The target was a CBS domain-containing protein from Archangium.

Target sequence: MWVRDVMARGVAVVRPETSFREAVARMRQSRCPLVVVWDGQDIHGLVTMRALVLGAEAWAQGYPIHGVGDVVSHDFILTHEGEAVTELARRLIHAGARRAIVVDGDMRAVGLVSPLELARVDTTGRASELGPQHPPHQDAEAP

Starting binder, a nanobody (VHH), numbered sequentially along the chain: QVQLVESGGGLVQPGRSLRLSCAASGYGSRIILMAWYRQAPGKQRELVASILIYGSKLYADSVKGRFTISRDNGKNTVYLQMNSLKPEDTAVYYCNVEDSDYWGQGTQVTVSS

A model of the two together, with the target as the first chain:
């Protein structure tokens, strides 16, 4: 099982100085609830719609916010389409990161992998009842 | 290893208060966004409150004025002060980090006479 088989596609990529308004527009166009922040050389991380909303509020309150780069999450590692999913899962645990950004040979983001994608792949008995669970997409009550 | 540990729930009478806390451990970087969600039996999980590392906050309409979210950035811990509790607040409460699909076990809050 490879990263390309499980990754979410269609991620918008923006620059750190991109305005909150433009980032929201890019997010709507991509149908992905995240954007990746890239400065042309390094991937800075990712930003959610909720982080954009709260960032815009913080900016309006006078915090020194200059663009989406100031609300980027660094909770990620990099991967590529040809990595084995089991190896990626191990690397995520070791790094203490919740998401992986899938890059191509030019360091351009082509996809995302989260614990949800990994748990679905590992359904044959590797789904972890011992580790953190993915209850936000479950309609069941918490334990 | 990354863990989210919620605590502070319990059984209380209407009108009383509870304070929830959630420690996020094993994260390799600063946490930009933390939030509280809740899920009542037979209902979808819903956002209760969220807080950015800079301190800006967002609340669900149903809890505005009664609940206060706060965070300790040095400990990666988020809190929810719940005042004037109502039976409708009965749910399992979960913290969330960075709008991820990763969740802990949650803490039960029951408001009942």
């Amino acid at each position: 099982m490879w990263v390309r088989d499980v990754m979410a596609r269609g991620v918008a990529v923006v620059r750190p100085e991109t305005s909150f308004r433009e980032a929201v527009a890019r997010m709507r166009q991509s149908r992905c609830p995240l954007v990746v922040v890239w400065d042309g050389q390094d991937i800075h991380g990712l930003v959610t719609m909720r982080a954009l909303v709260l960032g815009a509020e913080a900016w309006a309150q006078g915090y020194p916010i200059h663009g989406v780069g100031d609300v980027v999450s660094h909770d990620f590692i990099l991967t590529h389409e040809g990595e084995a999913v089991t190896e990626l899962a191990r690397r995520l645990i070791h790094a203490g990161a919740r998401r992986a950004i899938v890059v191509d040979g030019d360091m351009r983001a082509v996809g995302l992998v989260s614990p949800l994608e990994l748990a679905r792949v590992d359904t044959t008995g590797r789904a972890s009842e011992l580790g953190p669970q993915h209850p936000p997409h479950q309609d069941a009550e918490a334990p | 290893q990354v863990q989210l540990v919620e605590s502070g729930g319990g059984l209380v009478q209407p009108g009383r208060s509870l304070r929830l806390s959630c420690a996020a451990s094993g994260y390799g970087s600063r946490i930009i966004l933390m939030a509280w969600y809740r899920q009542a039996p037979g209902k979808q999980r819903e956002l209760v409150a969220s807080i950015l590392i800079y301190g800006s906050k967002l609340y669900a309409d149903s809890v505005k004025g009664r609940f206060t979210i706060s965070r300790d950035n040095g400990k990666n811990t988020v809190y929810l002060q719940m005042n004037s509790l109502k039976p409708e607040d009965t749910a399992v409460y979960y913290c969330n980090v960075e709008d991820s699909d990763y969740w802990g076990q949650g803490t039960q809050v029951t408001v009942s006479s």

All structures and binding effects described here came from computational prediction, and none was measured in a laboratory.

The first mutant combined p.Leu58Val in the binder's CDR2 with p.Ser100Gly in CDR3. Leu58 had grazed target Leu54, and Ser100 had rested against target Arg98. For this mutant, binding was expected to be weaker than that of the incumbent, the best design so far and at this stage the starting nanobody. It could not be placed reliably on the target. Both edits trimmed side chains at the interface, but their effects could not be separated.

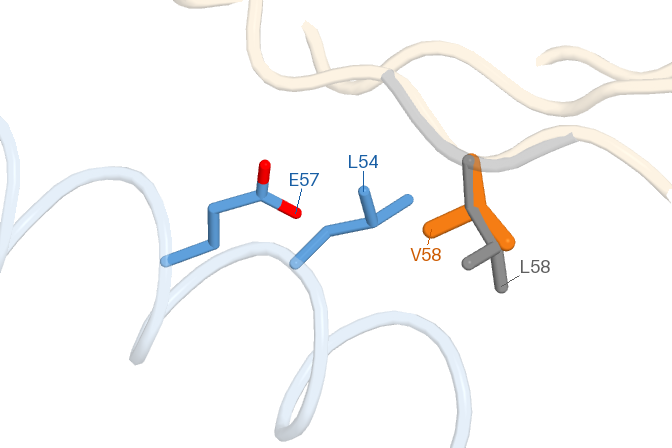
Binder edit p.Leu58Val overlaid on the incumbent's pose near target Leu54 and Glu57, with the old side chain in gray, the new one in orange and target residues in blue. Only one of the repeated predictions is pictured each time, with dashes for its possible hydrogen bonds; the text counts only contacts that most of the models share.

The edit p.Ser56Phe replaced a CDR2 serine that had hydrogen-bonded to the backbone of target Leu54 and touched target Glu57 and Ala58. Following this edit, the binder was predicted to bind much more strongly. Phe56 lay against target Glu57, Ala58, Gln61 and Tyr63. The broad ring probably covered enough of this largely helical surface to outweigh the loss of both the serine's hydrogen bond and the contacts between binder Tyr54 and target Tyr63. This mutant became the incumbent.

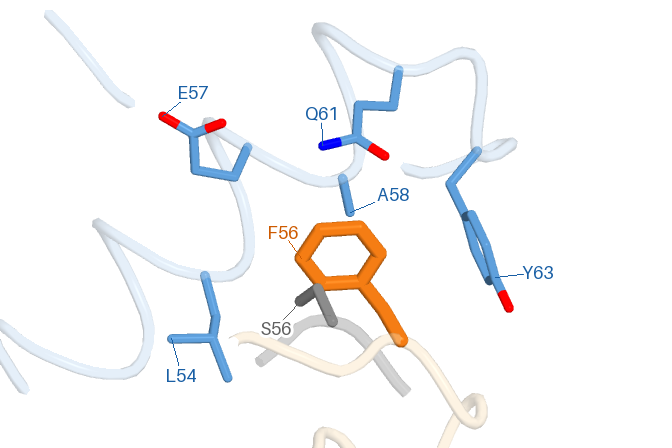
Binder edit p.Ser56Phe with target Leu54, Glu57, Ala58, Gln61 and Tyr63.

At the same position, p.Phe56Ile substituted a branched aliphatic side chain for the ring that spanned target Glu57, Ala58, Gln61 and Tyr63. Introducing it sharply lowered predicted binding. Ile56 gained target Leu54 but no longer reached Gln61, and binder Tyr102 lost contact with target Arg98. Hydrophobicity alone appeared insufficient here, suggesting that the reach or flat shape of phenylalanine mattered.

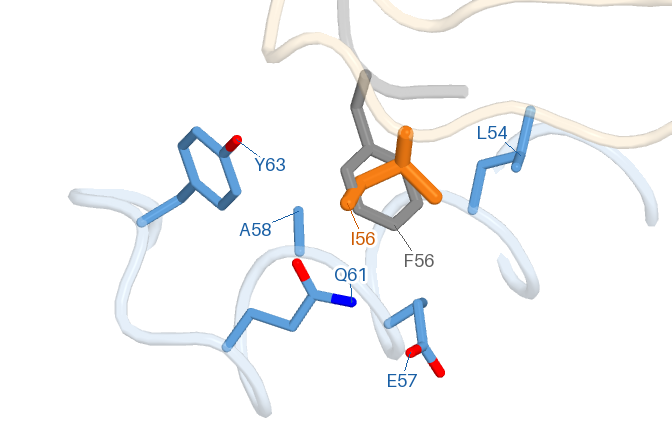
Binder edit p.Phe56Ile with target Leu54, Glu57, Ala58, Gln61 and Tyr63.

In CDR1, p.Tyr27Gly removed a side chain that had only brushed target Asp75 and Arg98. Against the incumbent, this mutant likely tied on predicted binding. Gly27 made marginal contact with target Gly96. Binder Arg30 gained a hydrogen bond to the backbone of target Val72, while binder Ser29 lost contact with target His74. The tyrosine seemed dispensable, but its removal offered no clear gain and was not carried forward.

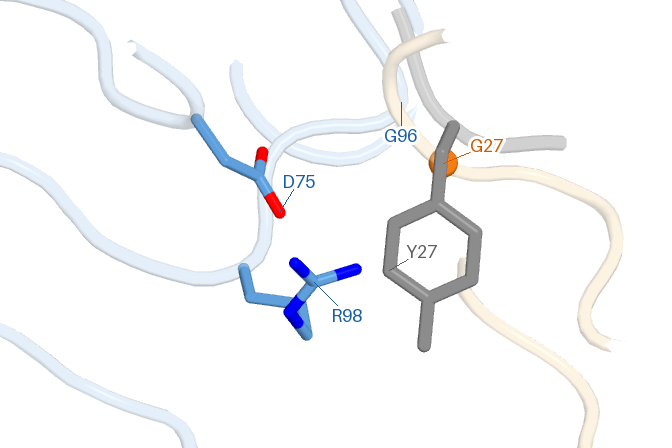
Binder edit p.Tyr27Gly with target Asp75, Gly96 and Arg98.

The CDR2 edit p.Leu52Tyr enlarged a residue that had sat against target Leu54. For this mutant, binding was expected to be far weaker than the incumbent's, and no dependable binding arrangement emerged. The original pairing of leucines may have left too little room for a rigid aromatic ring and its hydroxyl.

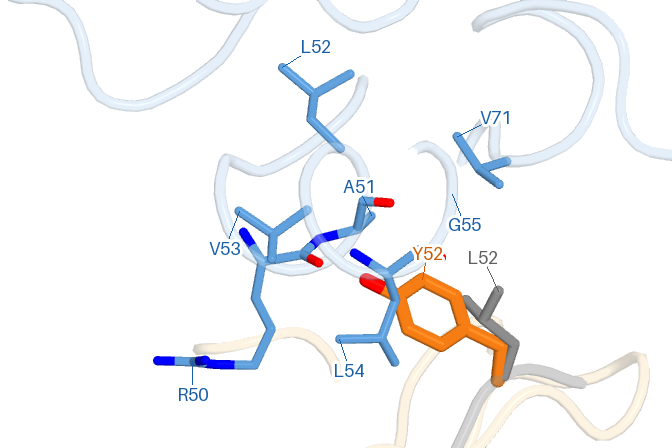
Binder edit p.Leu52Tyr overlaid on the incumbent's pose, with target Arg50, Ala51, Leu54 and Val71 among the residues drawn.

With p.Phe56Lys, a flexible, positively charged chain replaced the ring contacting target Glu57, Ala58, Gln61 and Tyr63. Following the edit, the binder was modelled to bind much more weakly, and its position on the target was uncertain. Lysine could in principle have paired with Glu57, but any such attraction apparently failed to make up for the lost aromatic surface.

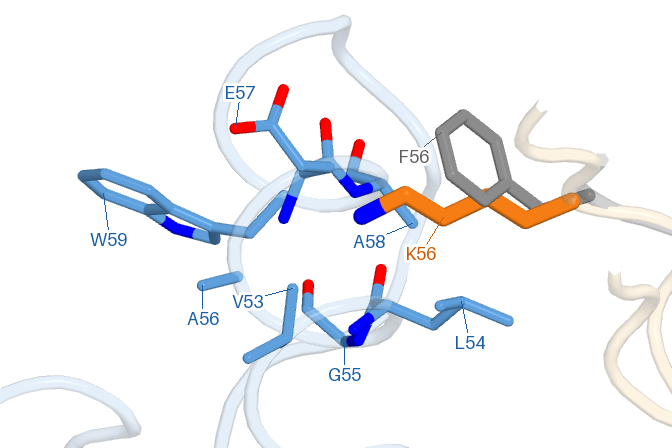
Binder edit p.Phe56Lys overlaid on the incumbent's pose beside target residues Val53 to Trp59.

The next mutant paired p.Gly55Leu in CDR2 with p.Tyr102Ile in CDR3. Gly55 had lightly touched target Tyr63, and Tyr102 had leaned on target Arg98. Introducing the pair greatly reduced predicted binding and left no credible model of the complex. Glycine permits backbone angles that are unfavorable for leucine, so the CDR2 turn may have been strained, although neither edit was tested alone.

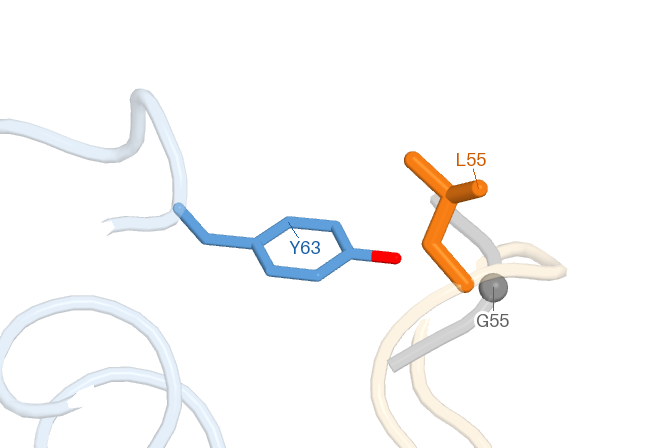
Binder edit p.Gly55Leu overlaid on the incumbent's pose near target Tyr63.

The edit p.Phe56Leu placed another aliphatic residue where phenylalanine had covered target Glu57, Ala58, Gln61 and Tyr63. Against the incumbent, it likely lost on predicted binding, though by less than isoleucine had. Leu56 touched target Leu54, Glu57, Ala58 and Tyr63, just as Ile56 had, and likewise missed Gln61. The contacts did not explain the gap between these isomers, but leucine, which branches farther from the backbone, may have been the closer mimic of phenylalanine.

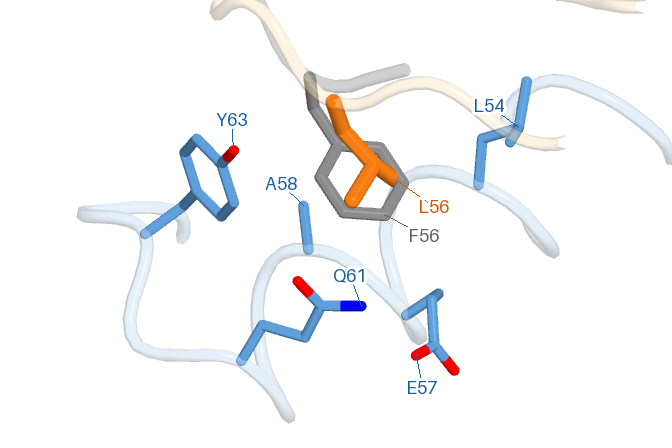
Binder edit p.Phe56Leu with target Leu54, Glu57, Ala58, Gln61 and Tyr63.

In CDR3, p.Asp99Ser replaced an aspartate that had nestled against target Thr48 and Arg50, hydrogen-bonding to the former and forming a salt bridge with the latter. For this mutant, binding was expected to fall far below the incumbent's. The model did not settle on a trustworthy orientation. Being shorter and neutral, serine probably could neither hold the same hydrogen-bond geometry nor complement the arginine's charge.

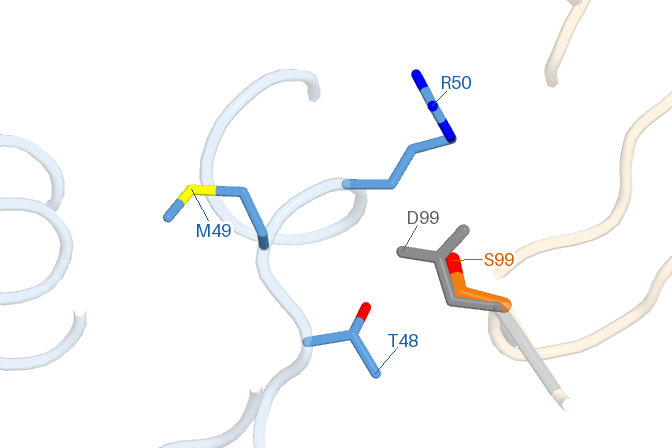
Binder edit p.Asp99Ser overlaid on the incumbent's pose with target Thr48, Met49 and Arg50.

The CDR1 edits p.Tyr27His and p.Leu33Asp were made together. Tyr27 had skimmed target Asp75 and Arg98, whereas Leu33 had fitted against target Arg50 and Ala51. Following these edits, the binder was predicted to bind far more weakly and could not be positioned with confidence. Because position 27 had tolerated glycine, Asp33 was the likelier cause, though this was not isolated. Burying a carboxylate in place of leucine could have been costly even beside an arginine.

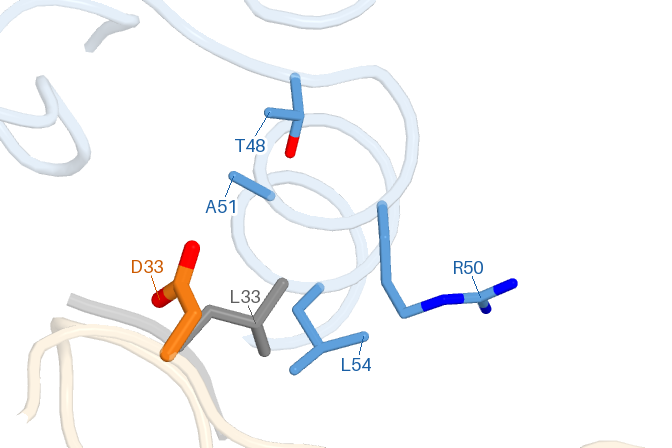
Binder edit p.Leu33Asp overlaid on the incumbent's pose with target Thr48, Arg50, Ala51 and Leu54.

In CDR2, p.Leu52Phe was combined with p.Phe56Asn. Leu52 had contacted target Leu54, and Phe56 the stretch comprising target Glu57, Ala58, Gln61 and Tyr63. Introducing both edits lowered computed binding substantially, with no well-defined docking geometry. Either could have been responsible, since an aromatic residue at 52 and non-aromatic residues at 56 had each been unfavorable on their own.

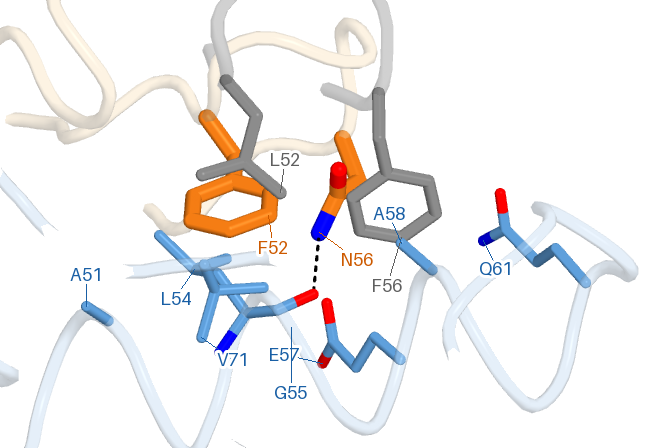
Binder edits p.Leu52Phe and p.Phe56Asn with target Ala51, Leu54, Glu57, Ala58, Gln61 and Val71.

Another mutant joined p.Phe56Thr, again replacing the ring beside target Glu57, Ala58, Gln61 and Tyr63, with p.Glu98Asp in CDR3. Binder Glu98 had touched and hydrogen-bonded to target Ser73, made a backbone hydrogen bond with target Arg99, and lain near the like-charged target Asp75. Against the incumbent, the pair likely lost heavily on predicted binding. No reliable placement was found. Removing Phe56 could have sufficed to explain this, so the effect of shortening the acidic side chain remained unknown.

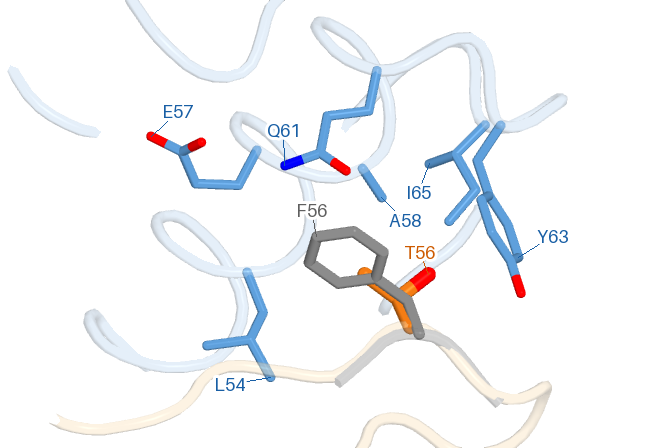
Binder edit p.Phe56Thr overlaid on the incumbent's pose with target Leu54, Glu57, Ala58, Gln61, Tyr63 and Ile65.

The edit p.Tyr102Leu changed the CDR3 residue whose ring had lain against target Arg98. For this mutant, binding was expected to be stronger than the incumbent's. Leu102 made no persistent contact with the target, so the contacts did not account for the gain, and an indirect effect on the loop was only a possibility. The mutant, carrying Phe56 and Leu102, became the incumbent.

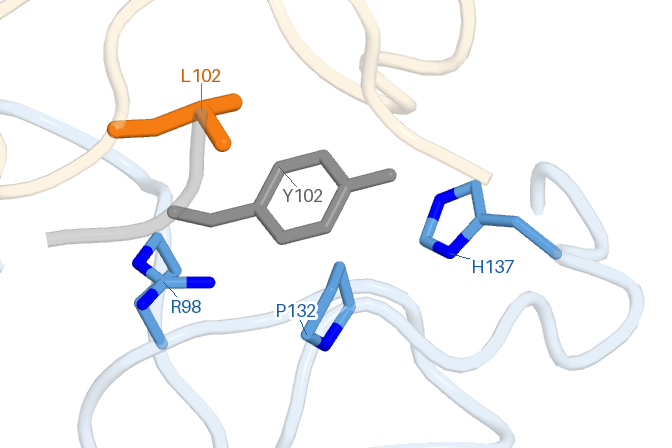
Binder edit p.Tyr102Leu with target Arg98, Pro132 and His137.

In CDR2, p.Tyr54Trp replaced a tyrosine that had touched target Ile65 and Asp70 and hydrogen-bonded to the Asp70 backbone. Following the edit, the binder was predicted to bind much more weakly. Trp54 instead lay against target Tyr63 and made a backbone hydrogen bond with it, while binder Ser50 lost target Leu54. Elsewhere, binder Val2 and Tyr27 met target Arg98, and binder Gly28 formed a main-chain hydrogen bond with target Gly96. These additions apparently did not compensate for losing the tyrosine's fit and its hydroxyl's link to Asp70.

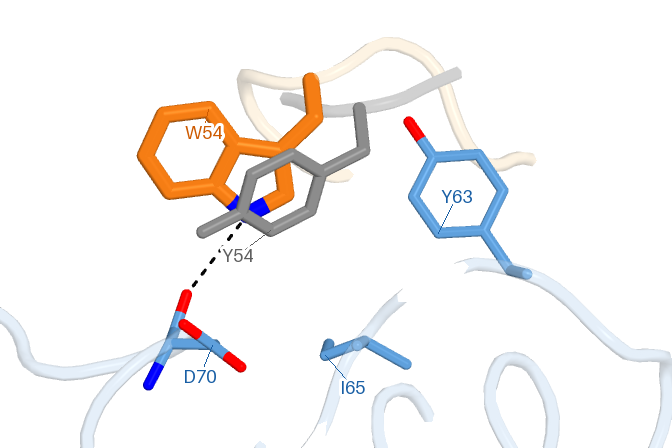
Binder edit p.Tyr54Trp with target Tyr63, Ile65 and Asp70.

The same p.Tyr54Trp edit was then paired with p.Ile32Leu in CDR1. Ile32 had rested on target Val71, next to the Ile65 and Asp70 site occupied by binder Tyr54. Introducing the pair cut predicted binding severely and left the binder's orientation unresolved. Tryptophan alone had already caused a large decline, so the result said little about Leu32.

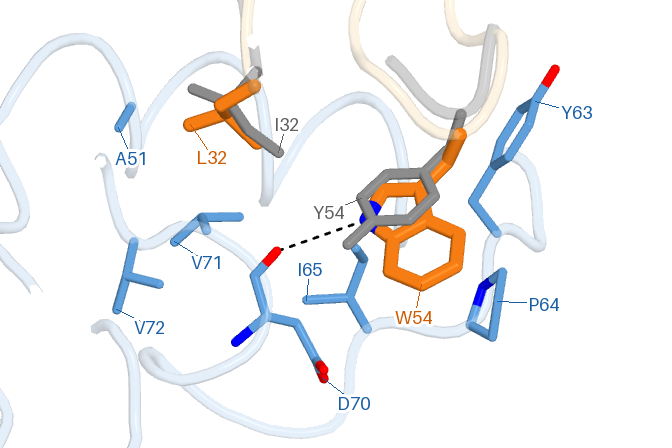
Binder edits p.Tyr54Trp and p.Ile32Leu with target Ala51, Tyr63, Ile65, Asp70, Val71 and Val72.

The edit p.Arg30Asp reversed the charge of a CDR1 residue in glancing contact with target Val72 and His74. Against the incumbent, it likely tied on predicted binding. Asp30 had no stable target partner. Binder Tyr27 gained contact with target Asp75, binder Ile32 met target Ser73, and binder Glu98 made a backbone hydrogen bond with target Arg99. Position 30 seemed peripheral enough to accept either charge, and the incumbent was retained.

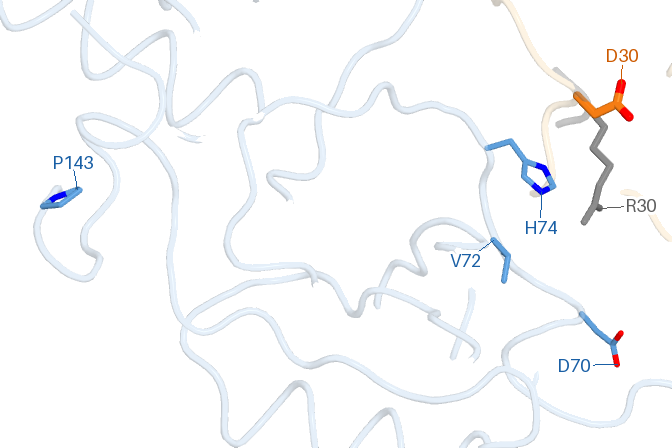
Binder edit p.Arg30Asp with target Asp70, Val72, His74 and Pro143.

A further mutant combined p.Tyr54Trp with p.Ser100Thr. Tyr54 had engaged target Ile65 and Asp70, while Ser100 had made only faint contact with target Arg98. For this mutant, binding was expected to be weaker than the incumbent's, though the deficit was smaller than with tryptophan alone. Trp54 touched target Tyr63 and Ile65 and made a backbone hydrogen bond with Tyr63, but still lacked the Asp70 bond. Thr100 pressed against Arg98, and binder Val2, Tyr27 and Gly28 gained contacts with target Arg98, Asp75 and Gly96, respectively. The milder decline suggested that threonine helped in this background, perhaps through its added methyl group.

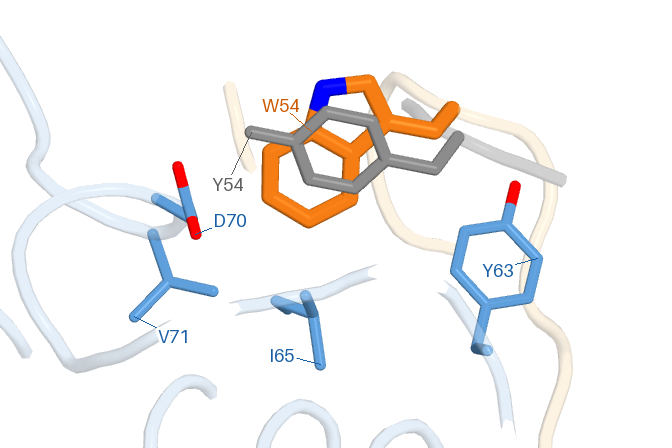
Binder edit p.Tyr54Trp with target Tyr63, Ile65, Asp70 and Val71.

The edits p.Ile32Leu and p.Ser100Thr were next combined, changing the residues that had lain against target Val71 and grazed target Arg98, respectively. Following these edits, the binder was predicted to bind more strongly. Leu32 kept the Val71 contact, Thr100 sat against Arg98, and the binder shifted on the target. Binder Val2 also reached Arg98, while binder Gly28 and Ser29 hydrogen-bonded to the backbones of target Gly96 and His74. Binder Tyr54 lost its close fit against target Asp70 but kept the hydrogen bond, and binder Asp99 lost its salt bridge to target Arg50. Closer engagement around Arg98 and along CDR1 may have outweighed these losses, but neither edit could be credited alone. This mutant became the incumbent.

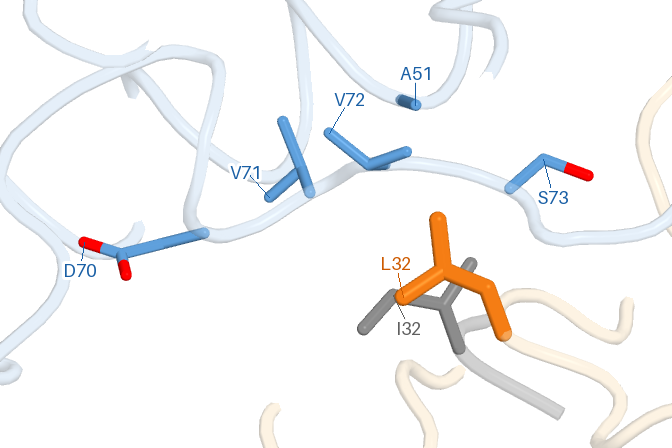
Binder edit p.Ile32Leu with target Ala51, Asp70, Val71, Val72 and Ser73.

That mutant was the best design overall, carrying p.Ile32Leu, p.Ser56Phe, p.Ser100Thr and p.Tyr102Leu. Its predicted binding was far stronger than that of the starting nanobody, although the modelled interface was only moderately certain.

Final binder sequence: QVQLVESGGGLVQPGRSLRLSCAASGYGSRILLMAWYRQAPGKQRELVASILIYGFKLYADSVKGRFTISRDNGKNTVYLQMNSLKPEDTAVYYCNVEDTDLWGQGTQVTVSS

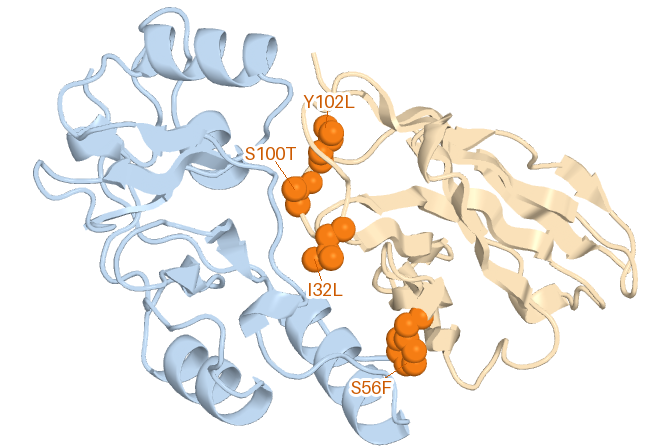
The whole final complex, with the target in pale blue, the binder in pale orange and the side chains that differ from the start as orange spheres.

Taken together, the predictions favored a binder whose CDR2 presented phenylalanine at 56 across target Glu57, Ala58, Gln61 and Tyr63, leucine at 52 against target Leu54, and tyrosine at 54 against target Ile65 and bonded to the Asp70 backbone. In CDR3, they favored aspartate at 99 beside target Thr48 and Arg50, where the hydrogen bond to Thr48 persisted even after the salt bridge was lost. Binder Thr100 and Leu102 both contacted target Arg98 in the final model, and binder Glu98 bonded to target Ser73 and Arg99. In CDR1, aliphatic residues at 32 and 33 met target Val71 and Arg50, while positions 27 and 30 tolerated the single edits tried.

The predictions argued against smaller aliphatic or charged replacements for Phe56, an aromatic ring at 52, tryptophan at 54 and serine at 99. Aspartate at 33, leucine at 55 and the shortening of residues 58, 98 or 100 were suspect, but appeared only alongside other edits.